Side-chain swaps in an antibody Fv against a Burkholderiales transcriptional regulator

The target is a transcriptional regulator from Burkholderiales, or possibly one domain of it: MNGIQQAIKHFGSQSAIARVLGLSSYRVVQQWVRAGHVPPKYCPEIERLTDRKIKCEDLNASVDWAFVREYCCKNGKARGGK

The starting Fv, numbered sequentially along each chain, is: VH: EVKLEESGGGLVQPGGSMKLSCAASGFDLSSYAMDWVRQSPEKGLEWVAEIFKEDDDSAIHYAESVKGRFTVSRDDSKSSVYLQMNSLRAEDTGIYYCSGDRFAYWGQGTLVTVSA VL: QVVLTQSPGIMSASPGEKVTITCSASSSVKLIYWFQQKPGTSPKLWIYSTNRLASGVPARFRGSGSGTSYSLTISRMEAEDAATYYCQQVLQEPLTFGGGTKLEIK

The predicted pose of the binder on its target:
Amino acid sequence: MNGIQQAIKHFGSQSAIARVLGLSSYRVVQQWVRAGHVPPKYCPEIERLTDRKIKCEDLNASVDWAFVREYCCKNGKARGGK
Amino acid sequence: EVKLEESGGGLVQPGGSMKLSCAASGFDLSSYAMDWVRQSPEKGLEWVAEIFKEDDDSAIHYAESVKGRFTVSRDDSKSSVYLQMNSLRAEDTGIYYCSGDRFAYWGQGTLVTVSA
Amino acid sequence: QVVLTQSPGIMSASPGEKVTITCSASSSVKLIYWFQQKPGTSPKLWIYSTNRLASGVPARFRGSGSGTSYSLTISRMEAEDAATYYCQQVLQEPLTFGGGTKLEIK
Repeated sequence: MNGIQQAIKHFGSQSAIARVLGLSSYRVVQQWVRAGHVPPKYCPEIERLTDRKIKCEDLNASVDWAFVREYCCKNGKARGGK
Repeated sequence: EVKLEESGGGLVQPGGSMKLSCAASGFDLSSYAMDWVRQSPEKGLEWVAEIFKEDDDSAIHYAESVKGRFTVSRDDSKSSVYLQMNSLRAEDTGIYYCSGDRFAYWGQGTLVTVSA
Repeated sequence: QVVLTQSPGIMSASPGEKVTITCSASSSVKLIYWFQQKPGTSPKLWIYSTNRLASGVPARFRGSGSGTSYSLTISRMEAEDAATYYCQQVLQEPLTFGGGTKLEIK
């Protein structure tokens, strides 16, 4: 089960994900399911909302999340995702 | 700068109909799902309906108490959301708010009174 | 449908007191929203996603909880905190609110 499928199970529905992320369209979530990944800009918020049970790496593997986290920590910034 | 303004409330008899409007300014309505919430002394805050950008059955959700009687719609070109209320009952009396952006924005509300 | 039960229904607190308001869910919810409402005004989003303060909300407010038990805490009561507070769950349809907690200043 990939990260977006885990998120749907965690939140209960595609509409629920759209609601908590502030999306106007629940069909955008259907597109993520078909693609098998979540756009990088939404990954950190999903990780936060699930108390890290679902991680950015599980949601989108094309981003070097280890680098993103390390850069934010070294510069004293809160990790902000994209 | 963001404003939501409800209108169309008033006095109506049981069994009557009424249409509420919610006008948005200061933000792009097409970027948000929108909700209707009502408030009365007896029941407090009660979620009524939600509408996503898609205008189909999967994009529109209703509280059980209003299903079949109320219809929510949106016109993003007019920056407006509507609530058509039919077969009104006394228990529908309350202040009706529209809300957007995950309930971050609320209008001032419009009073609906259903009384003989 | 998920029923949210707030406790207490009404309470009073003196300036500087710690205040805790609870929200109990009839089944497990993952997130709770909190709203503040003063007489004659619309509700305002106060805490979202259980523990995130909405814009402009003072740092003395804190949200916490998981599962069926959630709370809103004010570390030191101030006069402007007197209001009615509502919890809401947003993951299961129909979306539901708690019955409210009226917080008064002594």

All structures and changes in binding described here come from computation, and none from measurement.

The first design carries heavy K53D, in CDR-H2, and ranks lower than the start. Heavy Lys53 rests against target Ser24, and their backbones share a hydrogen bond. Aspartate could in principle keep that bond, so the cost may lie in its shorter reach or reversed charge, but the variant cannot be placed reliably. The start remains the working design.

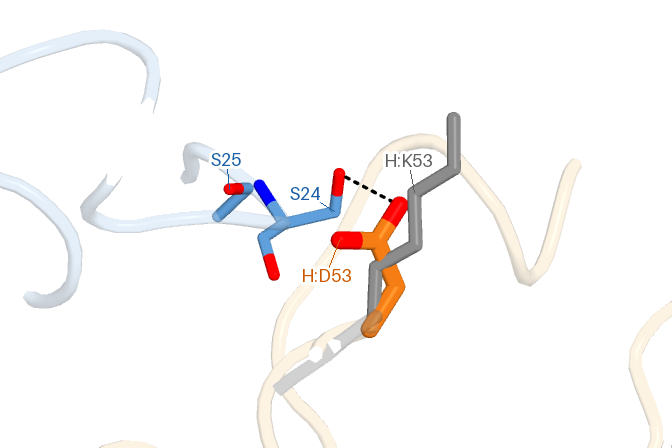
Heavy K53D beside target Ser24 and Ser25, with the old side chain in gray, the new one in orange and target residues in blue. In every panel, a dashed line is a polar contact in that particular model; the discussion ignores those that don't recur across predictions.

Heavy S30R/F52S is predicted to be strongly deleterious. Heavy Ser30, in CDR-H1, makes a backbone hydrogen bond to target Ser24, while heavy Phe52, in CDR-H2, lies across target Ser15, Ala18, Arg19 and Ser24. The new contacts are uncertain. Serine could hardly cover the surface that the ring does, although the effects of the two swaps cannot be separated.

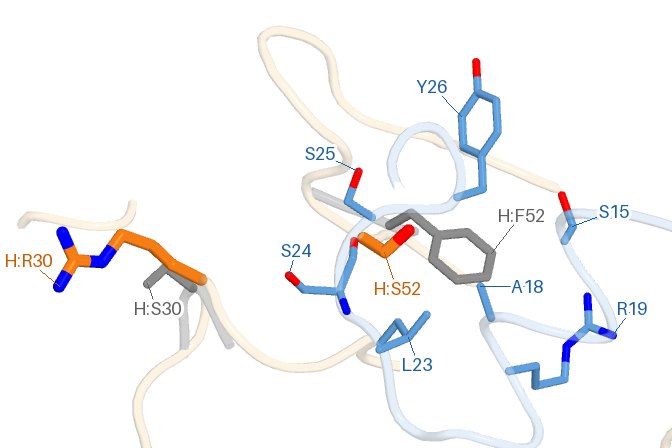
Heavy S30R/F52S laid onto the working design's pose, with target residues including Ser15, Ala18, Arg19 and Ser24.

With heavy S31Q, in CDR-H1, the predicted effect is neutral. Serine and glutamine both merely graze target Gly22, Leu23 and Ser24, and elsewhere light Leu31 loses contact with target Val20. The longer polar side chain seems to be accommodated without finding a new partner, and it is not retained.

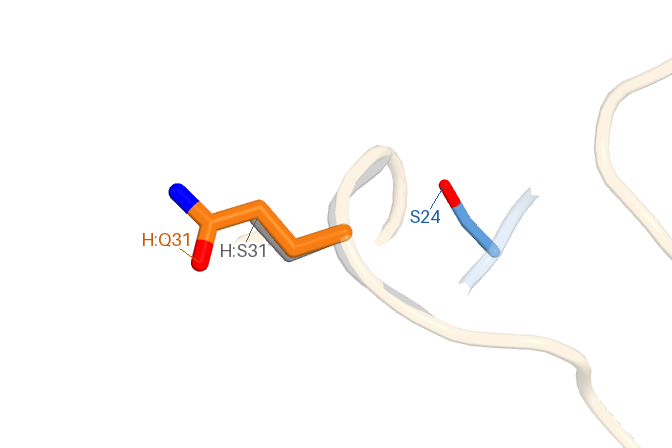
Heavy S31Q next to target Ser24.

Heavy S31T together with light Y48F ranks far lower. Heavy Ser31 only skims the target, and light Tyr48, in the framework, has no consistent contact with it. One swap adds a methyl branch and the other removes a hydroxyl. The resulting complex is poorly defined, and the original contacts do not explain the drop.

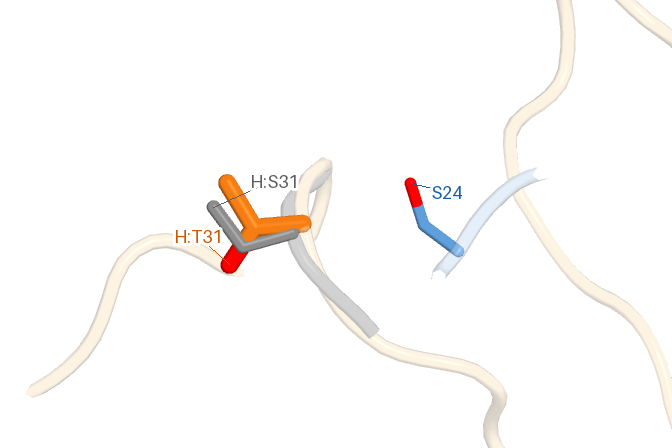
Heavy S31T superimposed on the working design's pose, near target Ser24.

The pairing of heavy S30N with light L91K is computed to be highly unfavorable. Heavy Ser30 has its backbone bond to target Ser24, and light Leu91, in CDR-L3, leans on target Phe11. A charged lysine plausibly suits that aromatic ring less than leucine does, but no dependable structure emerges and either swap could be responsible.

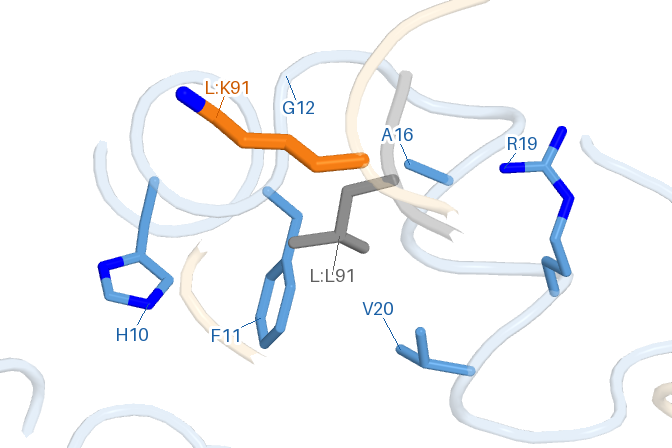
Light L91K among target residues including His10, Phe11, Ala16 and Arg19.

Heavy S58G/R102N ranks far below the working design. Heavy Ser58, in CDR-H2, touches target Tyr26. Heavy Arg102, in CDR-H3, runs along target Val20, Leu21 and Gly22 and hydrogen bonds to the Val20 backbone. Asparagine may be too short to span this stretch, and glycine may loosen its loop, though the variant's placement is too uncertain to confirm either.

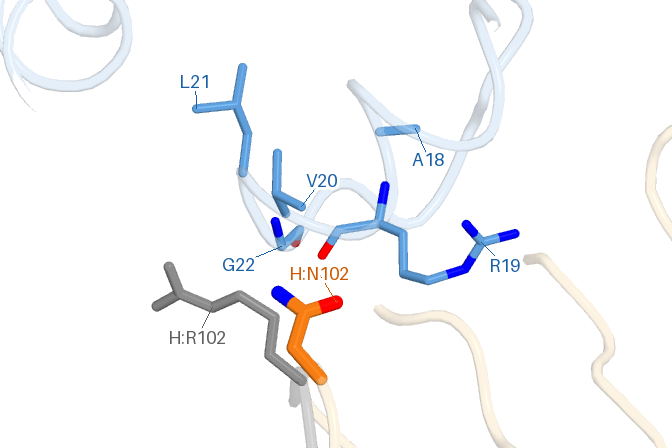
Heavy R102N overlaid on the working design's pose, alongside target Ala18 through Gly22.

In CDR-L1, light K30L is predicted to be deleterious. Light Lys30 lies against target His10, whereas the position of the leucine is unresolved. A long, flexible side chain with a polar tip may be a better neighbor for histidine than a branched hydrocarbon.

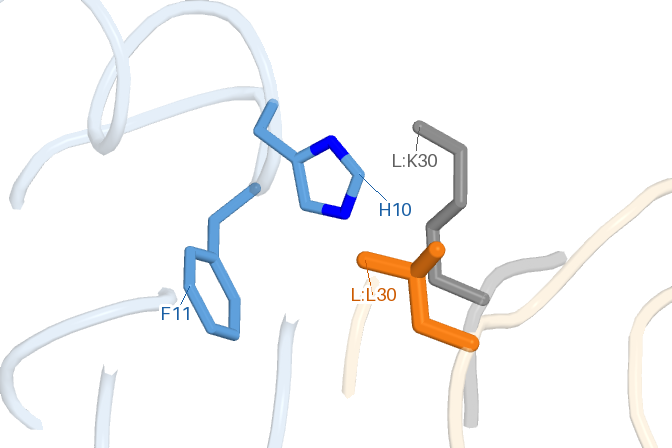
Light K30L with target His10 and Phe11.

Heavy S30L/Y32L puts two leucines into CDR-H1 and is computed to be very unfavorable. Both original residues sit by target Ser24, heavy Ser30 bonding through the backbone and heavy Tyr32 just brushing it. No clear binding geometry is obtained after the swaps. The loop may need polar groups here to hold its shape.

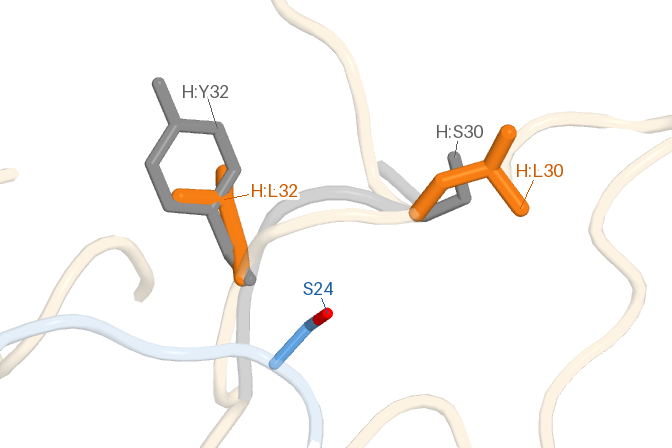
Heavy S30L/Y32L placed on the working design's pose, beside target Ser24.

Heavy S31A alone ranks far lower. The serine has only glancing contact with target Gly22, Leu23 and Ser24, and the alanine design has no trustworthy pose, so contacts leave the result unexplained. Since glutamine is tolerated, a polar group may matter at this position.

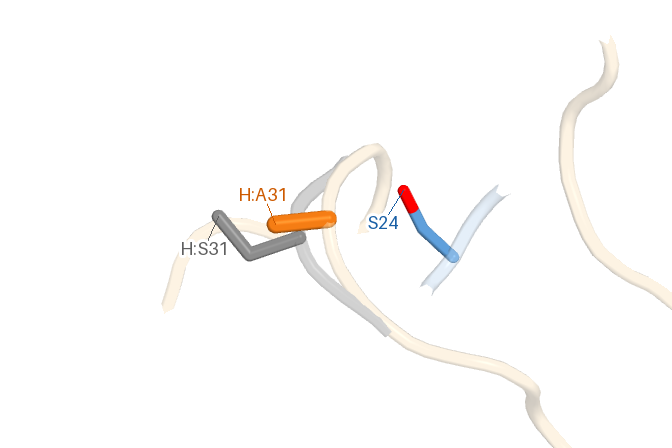
Heavy S31A set onto the working design's pose, next to target Ser24.

For heavy Y32E, the prediction is strongly deleterious. Heavy Tyr32 scarcely reaches target Ser24, and the glutamate cannot be located with confidence. Both this design and the one with leucine here remove the ring and fare poorly, which suggests that it supports the antibody's own structure.

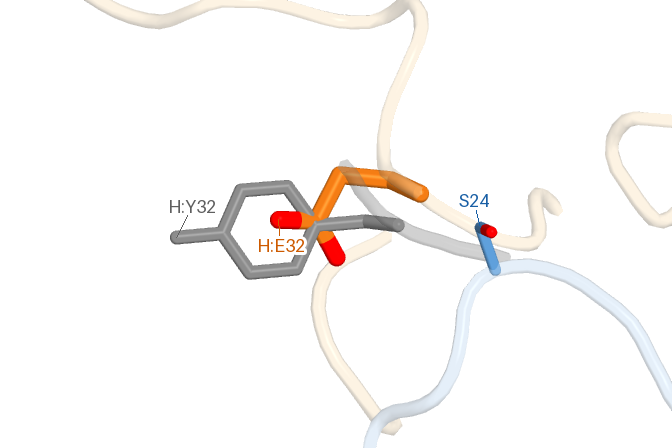
Heavy Y32E near target Ser24.

Heavy E54L, in CDR-H2, is computed to be highly unfavorable. Heavy Glu54 lies along target Ser25, Tyr26 and Arg27, hydrogen bonding to Ser25 and to the backbone of Arg27. The leucine's contacts are unknown, but its side chain cannot form such bonds, a probable drawback where a target loop enters a helix and exposes polar groups.

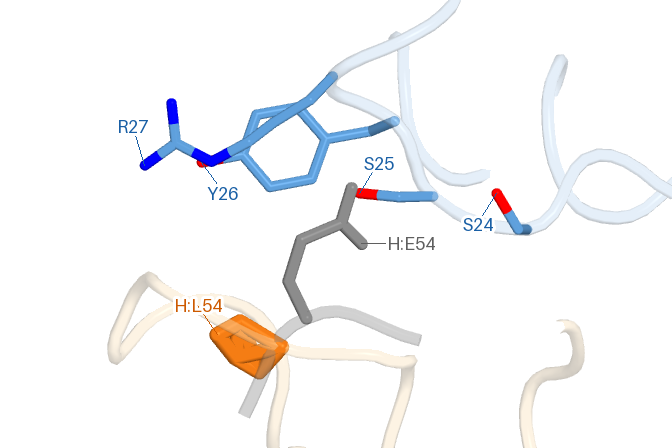
Heavy E54L with target Ser24, Ser25, Tyr26 and Arg27.

The design with heavy E54I/S58W ranks much lower. Isoleucine removes the carboxylate that bonds to target Ser25 and Arg27, and tryptophan adds considerable bulk where serine meets target Tyr26. Lost polarity and crowding are both plausible causes, and there is no reliable pose to distinguish them.

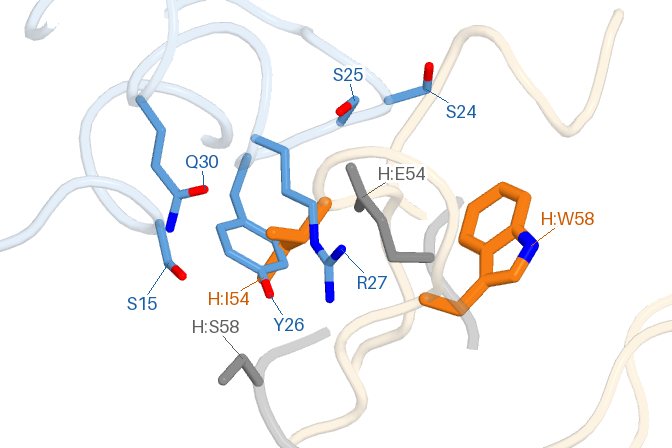
Heavy E54I/S58W laid over the working design's pose, with target residues including Ser25, Tyr26 and Arg27.

Heavy S58K is predicted to be beneficial. Like serine, the lysine rests on target Tyr26. Elsewhere, heavy Lys53 gains contact with target Ser25, while light Leu31 parts from target Val20. Lysine's methylene groups and positive charge can both complement an aromatic ring, which may account for the gain. This becomes the working design.

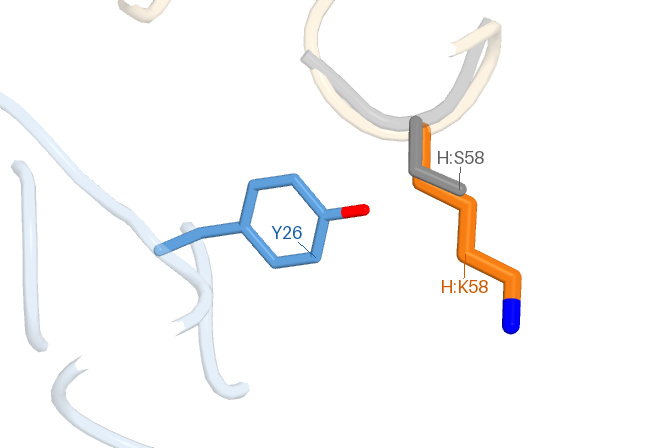
Heavy S58K beside target Tyr26.

Added to that background, heavy S31N/E54T ranks higher. Heavy Asn31, like the serine before it, only skirts the target loop around Ser24. Heavy Thr54 keeps contact with target Arg27 but gives up the glutamate's hydrogen bonds and its packing against target Ser25 and Tyr26. Heavy Glu50 now presses against target Arg19. Meanwhile, the hydrogen bonds from heavy Ser30 to target Ser24 and from heavy Arg102 to target Val20 disappear, as does the contact of heavy Lys53 with target Ser25. These changes, mostly losses, do not readily explain the gain, and neither swap can be credited alone. Both enter the working design.

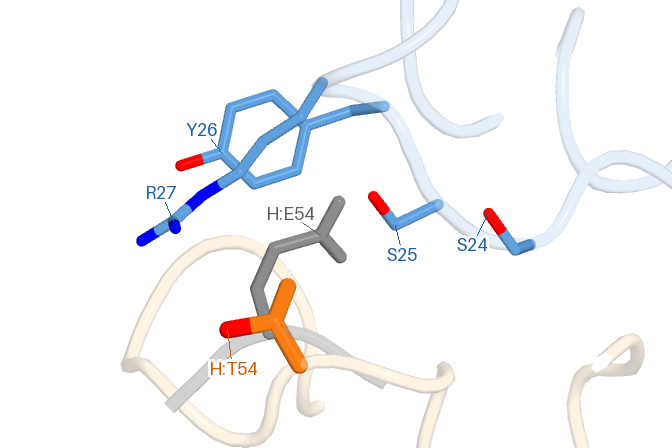
Heavy E54T with target Ser24 through Arg27.

Light R52N, in CDR-L2, is computed to be unfavorable. Light Arg52 lies against target Arg48 despite their like charges, and asparagine replaces that packing with a hydrogen bond. The exchange looks attractive electrostatically, so the result suggests that contact between the long side chains is worth more than relief of their repulsion.

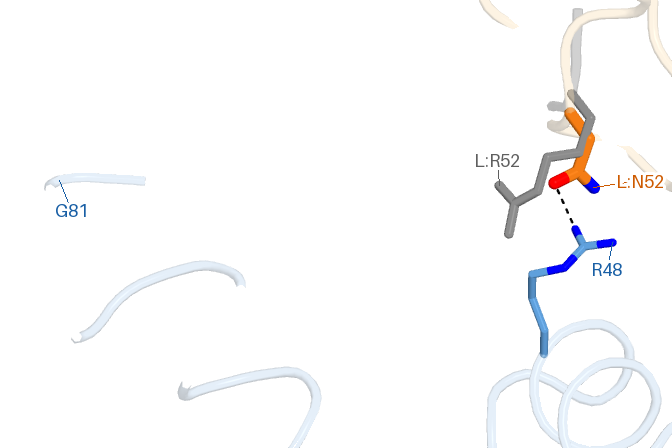
Light R52N with target Arg48 and Gly81.

Heavy F52E is predicted to be severely deleterious. In the working design, heavy Phe52 covers target Ser15, Ala18, Arg19, Ser24 and Ser25. Glutamate might be expected to pair with that arginine, yet the variant settles into no convincing pose. As with the earlier design bearing serine here, loss of the broad aromatic surface is a likely cause.

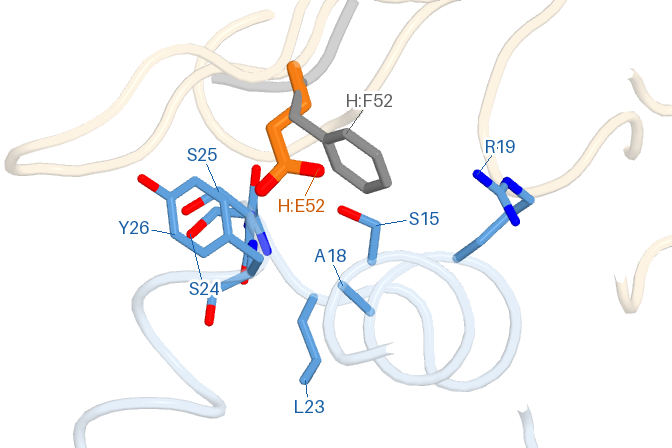
Heavy F52E mapped onto the working design's pose, with target residues including Ser15, Ala18, Arg19, Ser24 and Ser25.

Heavy A59F, in CDR-H2, ranks far lower. Heavy Ala59 sits against target Tyr26, which heavy Asp56 and Lys58 also engage. The arrangement with phenylalanine is uncertain, but there is probably too little room for another ring.

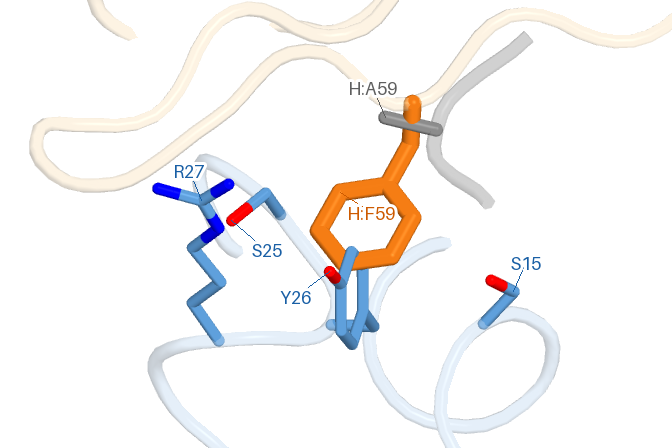
Heavy A59F superimposed on the working design's pose, with target Ser15, Ser25, Tyr26 and Arg27.

The best design overall carries heavy S31N/E54T/S58K and an unchanged light chain. It ranks far higher than the start, and its interface is predicted with moderate confidence. Its sequence is: VH: EVKLEESGGGLVQPGGSMKLSCAASGFDLSNYAMDWVRQSPEKGLEWVAEIFKTDDDKAIHYAESVKGRFTVSRDDSKSSVYLQMNSLRAEDTGIYYCSGDRFAYWGQGTLVTVSA VL: QVVLTQSPGIMSASPGEKVTITCSASSSVKLIYWFQQKPGTSPKLWIYSTNRLASGVPARFRGSGSGTSYSLTISRMEAEDAATYYCQQVLQEPLTFGGGTKLEIK

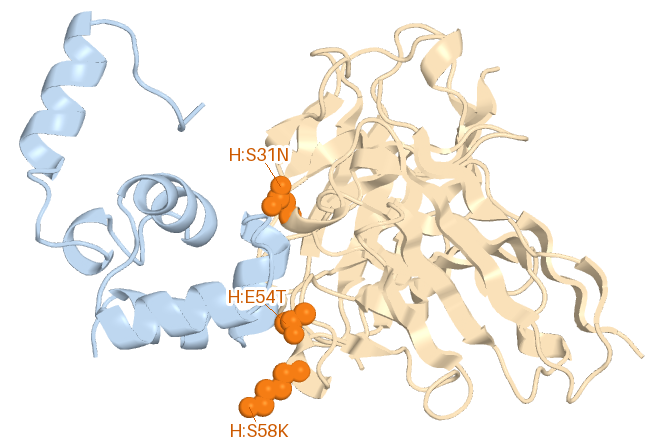
The final complex, with the target in pale blue, the binder in pale orange and side chains that differ from the start as orange spheres.

The predictions favor an interface built around CDR-H2. It has an aromatic ring at heavy 52 spanning the target surface from Ser15 to Ser25, lysine at heavy 53 beside target Ser24, and lysine at heavy 58 with a small residue at heavy 59 against target Tyr26. Polar residues are preferred at heavy 31 and 54, with asparagine and threonine the best pair tried. Heavy Glu50 and light Glu93 form salt bridges to target Arg19, and heavy Asp56 forms one to target Arg27, although no swap tests these.

Around this center, the predictions favor keeping heavy Tyr32, light Lys30 and light Arg52 and, on the weaker evidence of paired swaps, heavy Ser30, heavy Arg102 and light Leu91. They disfavor acidic residues at heavy 32, 52 and 53, bulk at heavy 59, and purely aliphatic side chains at heavy 31, heavy 54 and light 30.